Fitting a helical minibinder to an anti-sigma factor antagonist

The site on this Acetobacteraceae anti-sigma factor antagonist poses a problem of mixed chemistry. Leucines and phenylalanines form a greasy surface, while arginines, serines and a few acids lie around it. A binder has to cover the hydrocarbon without stranding polar groups that would otherwise be in water. Every structure and outcome here comes from prediction, and nothing has been measured.

Target sequence: MQLTIAEDTVGSATILAAQGRIDSNTSKQLGERLNALIEAGTPSVVIDLGELLYISSAGFRILLIAARLAEARGAGLALCGLSPEVRRLFDLGQFSRLFPIFATREEAVRQAG

Starting binder, 82 residues: SRLRERFEAARRRIRREAGPEAARSFREFLEQIFEDFEEELREAEDDDDLNEELFENLREIILLMLEAFLRNARRARRRRRQ

Modelled complex:
């Protein structure tokens, strides 16, 4: 079970693309990178979950922590690429009220810029 | 049991401050998370360090979600007054 994180910069946005599974064994990697980007003053962070196969409670925990940190620091934080099944869980938890959720990374980056 | 007490206390507070629809949404989300947690706990068996981490993780999610739901409710009330 592995998680791969790719990082890219488009305009003022830093994109973290997560592939594979976010669970108790892998979530720390993503959470540490998210927090580091926000603490460094990155204006906008986009998390692309289009290649995500699974997300557990540990994954939701790191997203909630990152959202709180982003709000405290005035950083932009957005998600994109959620499958319909994963999006349903995010809707139940009202995550769209914490940060914007877009269909594509292009839309997310456009709103960040 | 302490997790369930925390969950019910949070749900009651959300119901009071954000209404019954928000409380139902919170409950439904956490029930999905609890099912995932129970499966993780079965897979961890008697690994005490992993069990402790899983319980801590769930406790923190309850608190973070409570904070988020209440903040959203407060923002919604401000917008209606303007």
């Amino acid at each position: 079970m592995q998680l791969t994180i790719a990082e890219d910069t488009v305009g003022s946005a830093t994109i973290l693309a997560a592939q594979g599974r976010i669970d108790s064994n892998t979530s720390k990697q993503l959470g540490e990178r998210l927090n580091a980007l926000i603490e460094a003053g990155t204006p906008s962070v986009v998390i692309d979950l289009g290649e995500l196969l699974y997300i557990s409670s540990a994954g939701f925990r790191i997203l909630l922590i990152a959202a709180r940190l982003a709000e405290a620091r005035g950083a932009g934080l957005a998600l994109c690429g959620l499958s319909p099944e994963v999006r349903r869980l995010f809707d139940l938890g009202q995550f769209s009220r914490l940060f914007p959720i877009f269909a594509t990374r292009e839309e997310a980056v456009r709103q960040a810029g | 049991s302490r997790l369930r007490e925390r969950f019910e206390a949070a749900r009651r507070r959300i119901r009071r401050e954000a209404g019954p629809e928000a409380a139902r949404s919170f409950r439904e989300f956490l029930e999905q998370i609890f099912e995932d947690f129970e499966e993780e706990l079965r897979e961890a068996e008697d690994d005490d360090d992993l069990n402790e981490e899983l319980f801590e993780n769930l406790r923190e999610i309850i608190l973070l979600m409570l904070e988020a739901f209440l903040r959203n409710a407060r923002r919604a009330r401000r917008r209606r007054r303007q």

The binder presents its second and third helices to the site. From helix 2, Phe29 lies among the target's Phe60, Leu89, Leu92, Gly93 and Phe95. From helix 3, Leu64 and Met65 meet the target's own Leu64, and Glu60 and Glu67 pair with target Arg61 and Arg68. All swaps are in the binder, and each round is built on and compared with the best design so far.

In round 1, adding S25Q/I61E/R71K should make binding much weaker. Binder Ser25 had hydrogen bonded to the backbone of target Leu92, Ile61 had rested against target Ser57 and Arg61, and Arg71 had paired with target Glu71. The variant has no reliable placement, so its contacts cannot be read. Burying an acid at 61 is a plausible cost, though the swaps cannot be separated.

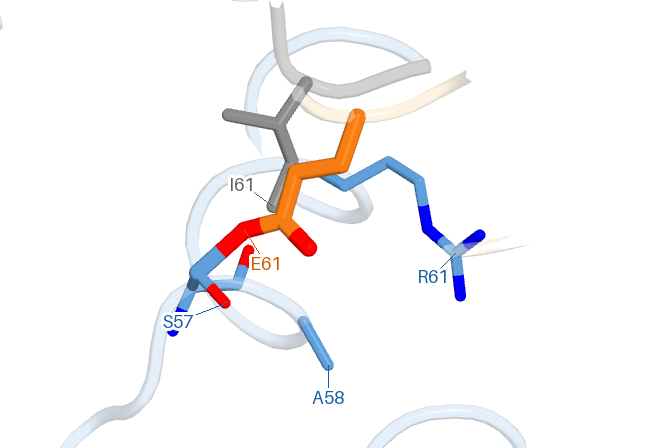
I61E beside target Ser57, Ala58 and Arg61, with the old side chain gray, the new one orange and target residues blue. Only one of the repeated predictions is pictured each time, with dashes for its possible hydrogen bonds; the text counts only contacts that most of the models share.

Round 2 makes one change, E67F, and the predicted outcome is an improvement. The binder gives up its salt bridge to target Arg68, and the new ring only grazes that residue. The contacts do not explain the gain, but the ion pair is evidently dispensable. Phe67 is carried forward.

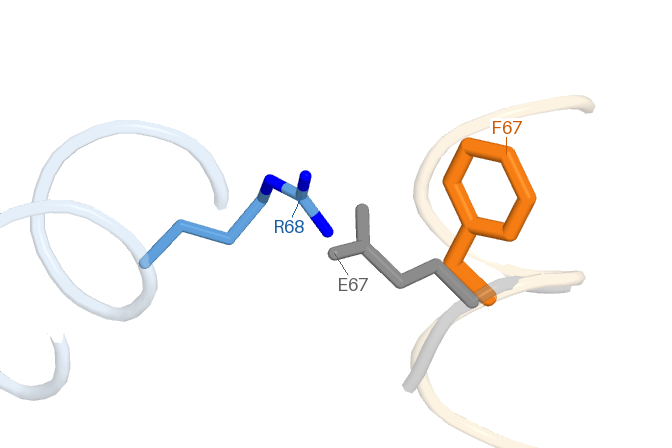
E67F beside target Arg68.

Following S25I/I33L/E60W in round 3, the binder is expected to bind far more weakly. Ser25 had been skimming target Leu92, Ile33 had covered target Ser57 and Phe60, and Glu60 had paired with target Arg61. Tryptophan cannot form that salt bridge, and all three swaps alter shape at the interface. With the docking uncertain, none can be singled out.

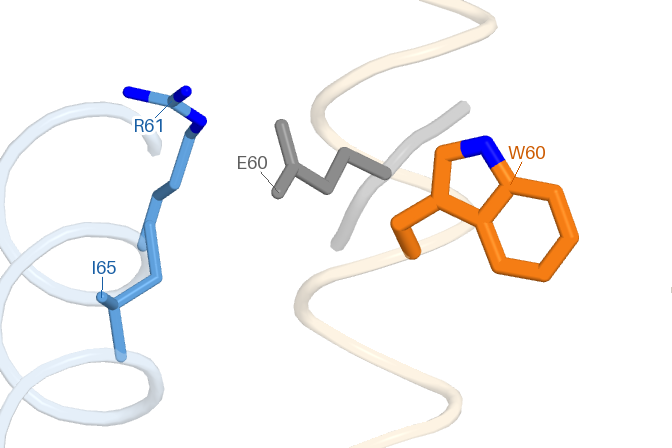
E60W near target Arg61 and Ile65, with the variant laid onto the earlier design's pose.

Taken on its own in round 4, L64E appears to strongly disfavor binding in the prediction. The glutamate still touches target Leu64 and gains a salt bridge to target Arg68. Elsewhere, binder Asn57 loses its hydrogen bond to target Ser57, and binder Arg79 nears the like charge of target Arg97. The new ion pair probably cannot repay the cost of pulling a carboxylate out of water and setting it against leucine.

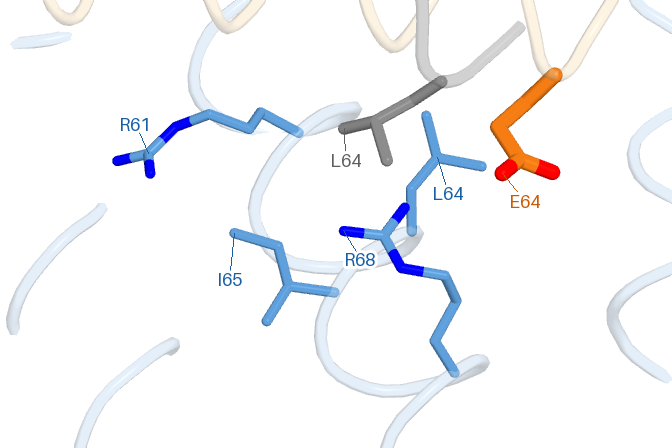
L64E among target Arg61, Leu64, Ile65 and Arg68.

In round 5, E28A/E40D/L64I renders the binder much less potent by prediction, with no dependable binding mode. Alanine trims a side chain that lay against target Leu92, and aspartate shortens one that hydrogen bonded to target Ser57. Isoleucine keeps position 64 greasy opposite target Leu64 but branches nearer the backbone. Reach or shape may matter at any of these positions.

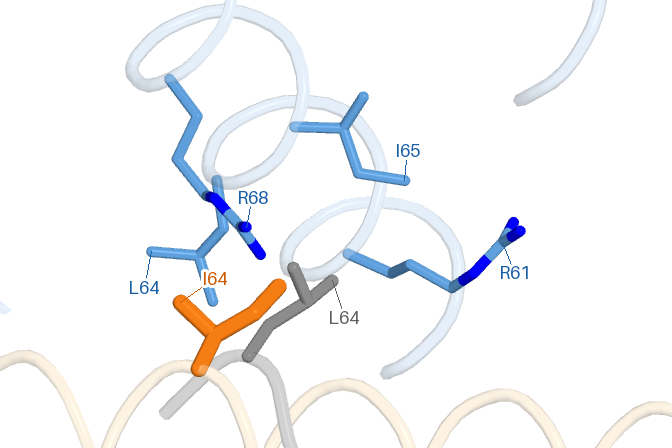
L64I among target Arg61, Leu64, Ile65 and Arg68.

Adding F29Y/E60K/F69W in round 6 should weaken binding sharply. The variant cannot be placed with confidence, but the old contacts suggest liabilities. Tyrosine brings a hydroxyl to the nonpolar pocket around target Phe60 and Phe95, lysine puts a positive charge opposite target Arg61, and tryptophan enlarges a ring that lay against target Gly93 and Gln94.

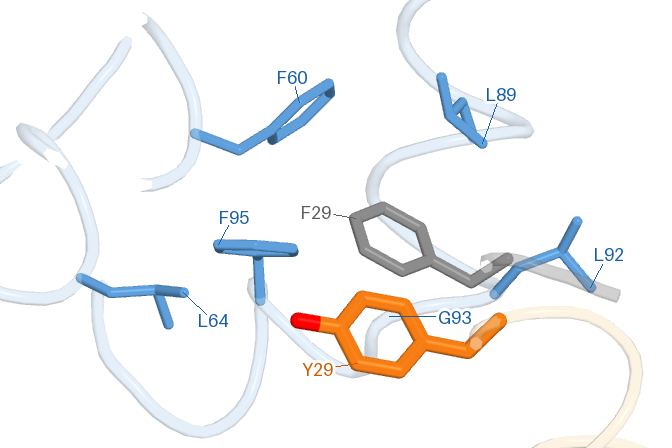
F29Y near target Phe60, Leu89, Leu92 and Phe95, with the variant laid onto the earlier design's pose.

Round 7 brings D36N/E60F, and the computed outcome is a decline. The new ring trades the salt bridge for contact with target Arg61, Leu64 and Ile65. The binder shifts: residue 36 leaves the fringe of target Tyr54, Ile55 and Ser56 for Leu89, and binder Gln32 hydrogen bonds to target Arg88. Binder Phe29 and Ile33 both lose target Phe60, which may outweigh the additions.

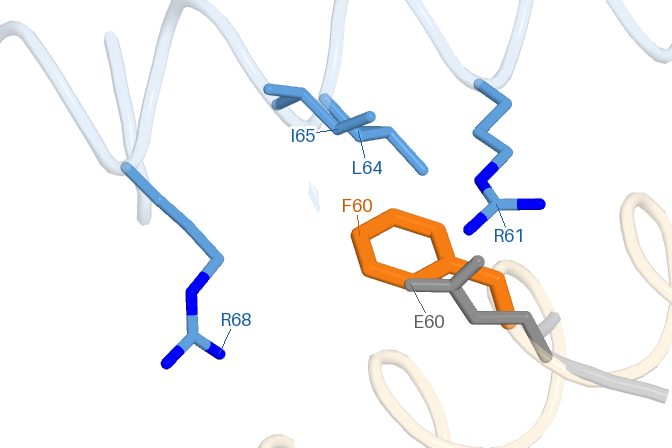
E60F near target Arg61, Leu64, Ile65 and Arg68, with the old binder laid onto the new pose.

Following I33M/L54I/E60F in round 8, the binder is predicted to bind more strongly. Flexible Met33 keeps target Ser57 and Phe60 and also reaches Leu89. Ile54 only brushes target Ser24, as leucine did, and the ring at 60 leans on target Arg61. Binder Glu40 gains a hydrogen bond to the backbone of target Ser24, though it nears the like charge of target Asp23, and binder Asn57 loses its bond to target Ser57. Methionine's reach is an attractive but unisolated explanation. All three swaps are kept.

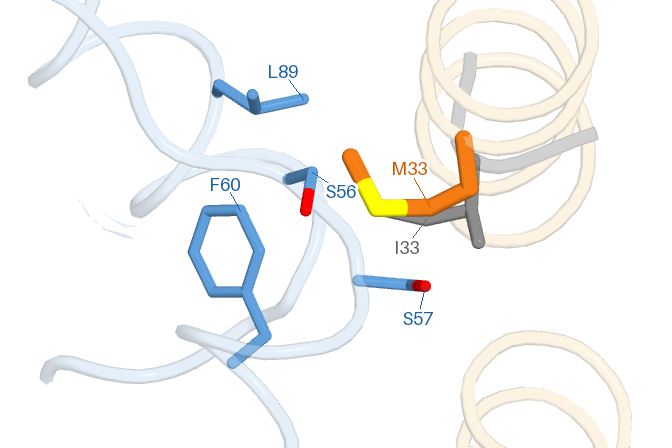
I33M among target Ser56, Ser57, Phe60 and Leu89.

Taken as a pair in round 9, F29M/F69M appears to strongly disfavor modelled binding. Met29 retains target Gly93 and Phe95 but lets go of Phe60, Leu89 and Leu92. Met69 has no lasting contact where the ring had covered target Gly93 and Gln94, and binder Met33 also loses target Phe60. Slender chains seem unable to replace the broad faces of these rings.

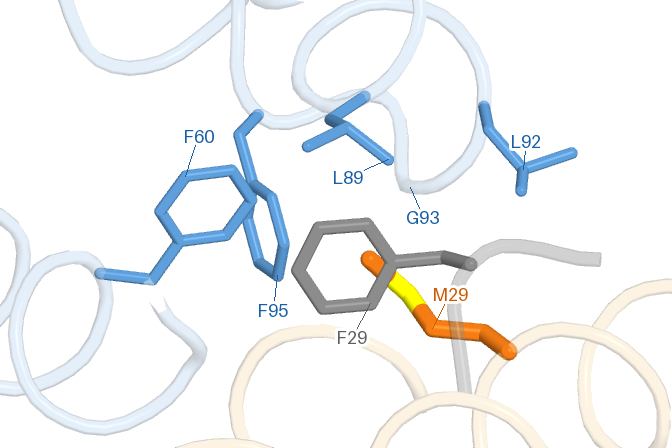
F29M among target Phe60, Leu89, Leu92, Gly93 and Phe95.

In round 10, F29Q/E40L renders the binder far less potent in the model, and its position becomes uncertain. Glutamine offers a polar amide to the greasy pocket that held Phe29. Leucine removes the repulsion between binder Glu40 and target Asp23, but cannot make that glutamate's hydrogen bonds to target Ser24 and Ser56. Either mismatch could be responsible.

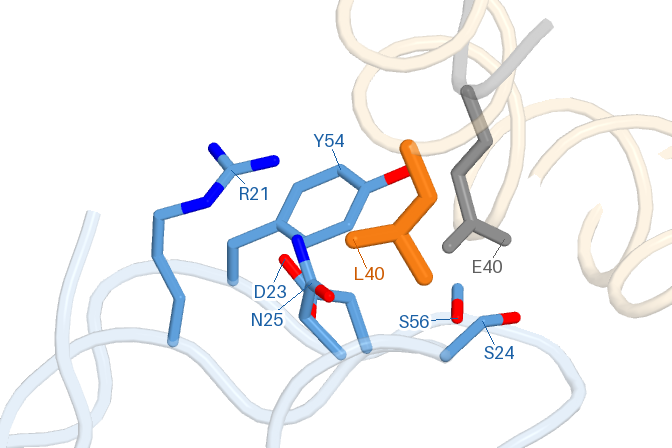
E40L near target Asp23, Ser24 and Ser56, with the variant laid onto the earlier design's pose.

Adding F29M/N57S in round 11 should make binding much weaker. No trustworthy placement emerges. Serine may be too short for the hydrogen bonds that binder Asn57 made to target Ser24 and Arg61. The pocket also loses its ring again, this time with Phe69 intact, which adds to the suspicion that position 29 needs phenylalanine.

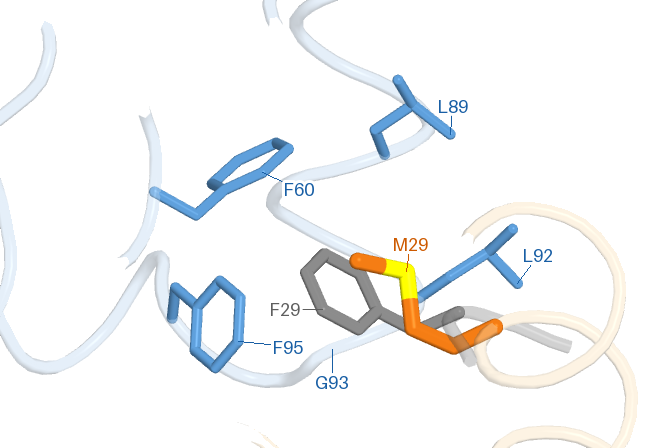
F29M beside target Phe60, Leu89, Leu92, Gly93 and Phe95.

Round 12 introduces A22I/E28W/F69Y, and the predicted outcome is a steep decline. Ala22 had just reached target Gln94, Glu28 had paired with target Arg88 while lying on Leu92, and Phe69 had covered target Gly93 and Gln94. Each replacement is larger, and tryptophan forfeits the salt bridge. Crowding is possible, but the complex is too uncertain to show it.

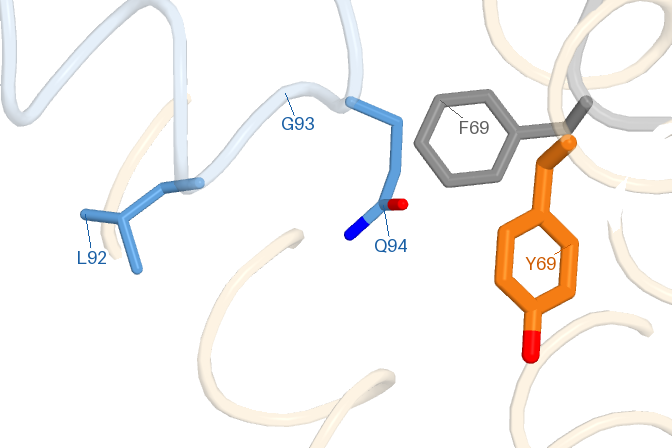
F69Y beside target Leu92, Gly93 and Gln94.

Following F60E/I61L in round 13, the binder is expected to bind more strongly. Glutamate returns to position 60 and restores the salt bridge to target Arg61. Leu61 touches target Ser57 and Phe60 just as isoleucine did, while binder Asp36 loses contact with target Ser56. The ion pair may help, as may leucine's greater preference for helices. Both swaps are carried forward.

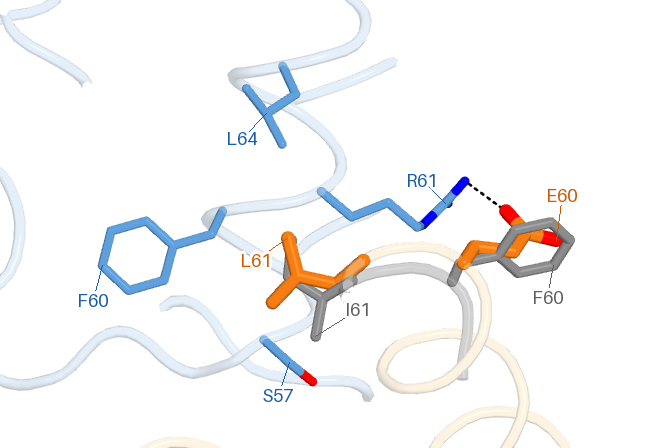
I61L and F60E among target Ser57, Phe60, Arg61 and Leu64.

Taken together in round 14, N57A/L64E/M65T appears to strongly disfavor predicted binding, leaving no settled pose. Alanine cannot hydrogen bond to target Ser24 and Arg61. Binder Leu64 had lain against target Leu64, Ile65 and Arg68, and Met65 against target Leu64, Gly93 and Phe95, so both hydrophobic neighbors turn polar. L64E was already damaging alone and may be enough to explain this.

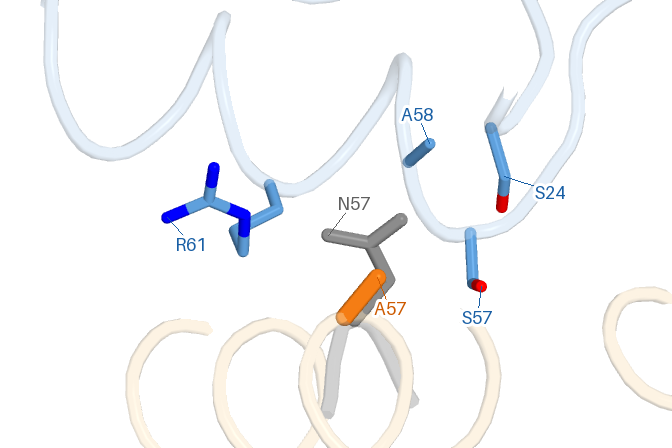
N57A near target Ser24, Ser57, Ala58 and Arg61, with the variant laid onto the earlier design's pose.

In round 15, S25D/N57A/M65T renders the binder much less potent by prediction. The binder moves, none of the new side chains holds a steady contact, and binder Met33 slips off target Leu89. A charged aspartate cannot donate the hydrogen bond that Ser25 gave to the backbone of target Leu92, and threonine probably lacks methionine's reach toward target Phe95.

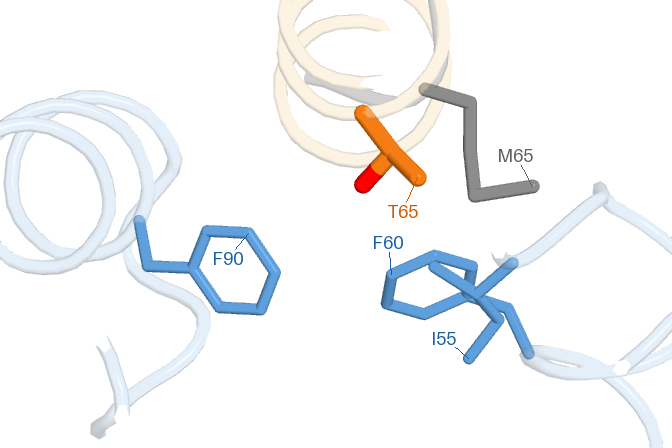
M65T with target Ile55, Phe60 and Phe90, with the old binder laid onto the new pose.

Adding N57A alone in round 16 should leave binding about the same. The hydrogen bonds to target Ser24 and Arg61 disappear, but alanine sits against target Ser57 and Ala58. Binder Glu53 picks up a salt bridge to Arg61, and binder Leu58 settles on Ser57, perhaps compensating. This suggests that the other swaps drove the losses in rounds 14 and 15. The best design so far keeps Asn57.

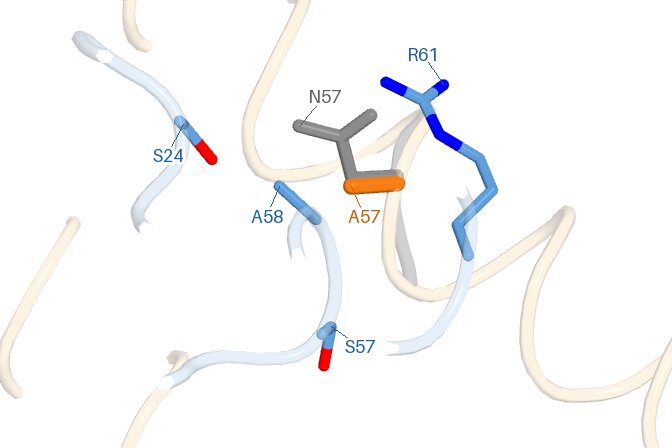
N57A among target Ser24, Ser57, Ala58 and Arg61.

Round 17 applies S25G/L58F/R71Q, and the computed outcome is a large decline. Gly25 loses the hydrogen bond to target Leu92, and glycine tends to loosen a helix. Gln71 gives up the salt bridge to target Glu71, although binder Arg75 takes it over, and Phe58 makes fuller contact with target Ser57 than leucine did. These contacts only partly account for so large a drop.

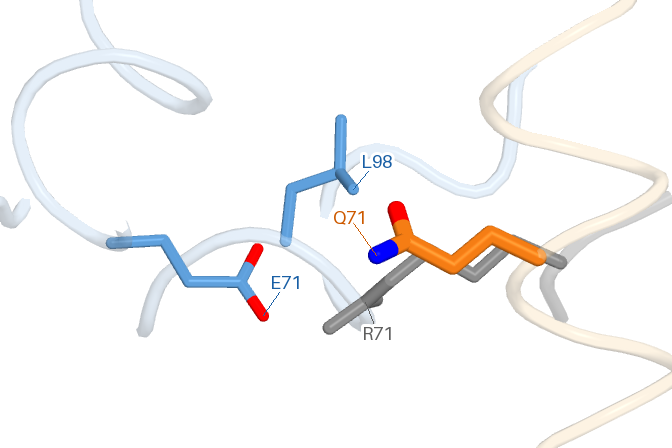
R71Q beside target Glu71 and Leu98.

Following N57D/F69L in round 18, the binder is predicted to bind more weakly. Asp57 keeps the hydrogen bond to target Ser24 and forms a salt bridge with target Arg61, while Leu69 holds target Gln94 but loses Gly93. Binder Glu40 and Asn72 lose their hydrogen bonds to target Ser24 and Gln94, respectively. The added ion pair apparently does not offset these losses.

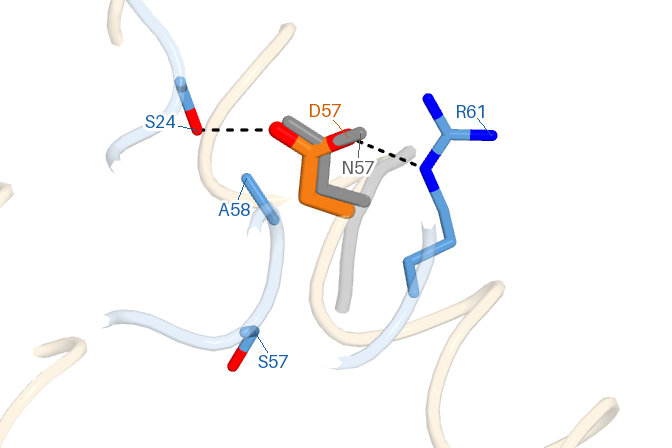
N57D among target Ser24, Ser57, Ala58 and Arg61.

The best design overall comes from round 13 and carries I33M/L54I/I61L/E67F, with position 60 back at glutamate. Its modelled interface is confident, and it is predicted to bind far better than the start.

Final binder: SRLRERFEAARRRIRREAGPEAARSFREFLEQMFEDFEEELREAEDDDDLNEEIFENLRELILLMLFAFLRNARRARRRRRQ

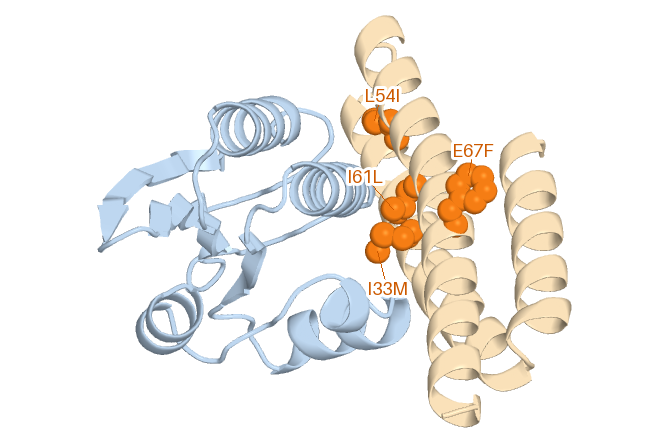
The whole final complex, with the target pale blue, the binder pale orange and side chains that differ from the start as orange spheres.

The predictions favor a continuous hydrophobic center. Binder Phe29 fills the pocket around target Phe60, Leu89, Leu92 and Phe95, with Met33 and Leu61 sharing target Phe60. Binder Leu64 and Met65 cover target Leu64, and Phe69 lies over target Gly93 and Gln94. Every variant altering 29, 64, 65 or 69 fares worse, although only L64E is tested alone.

Around that center, the favored design uses polar side chains: Ser25 for the backbone of target Leu92, Glu40 for target Ser24, and Glu28, Glu43, Glu60 and Arg71 for target Arg88, Arg21, Arg61 and Glu71, respectively. Some polar contacts are optional, since position 57 tolerates alanine and position 67 prefers phenylalanine to a salt-bridging glutamate. The predictions argue most clearly against putting charge into the greasy center, even to gain an ion pair, and more tentatively against shrinking, enlarging or adding polarity to the rings at 29 and 69.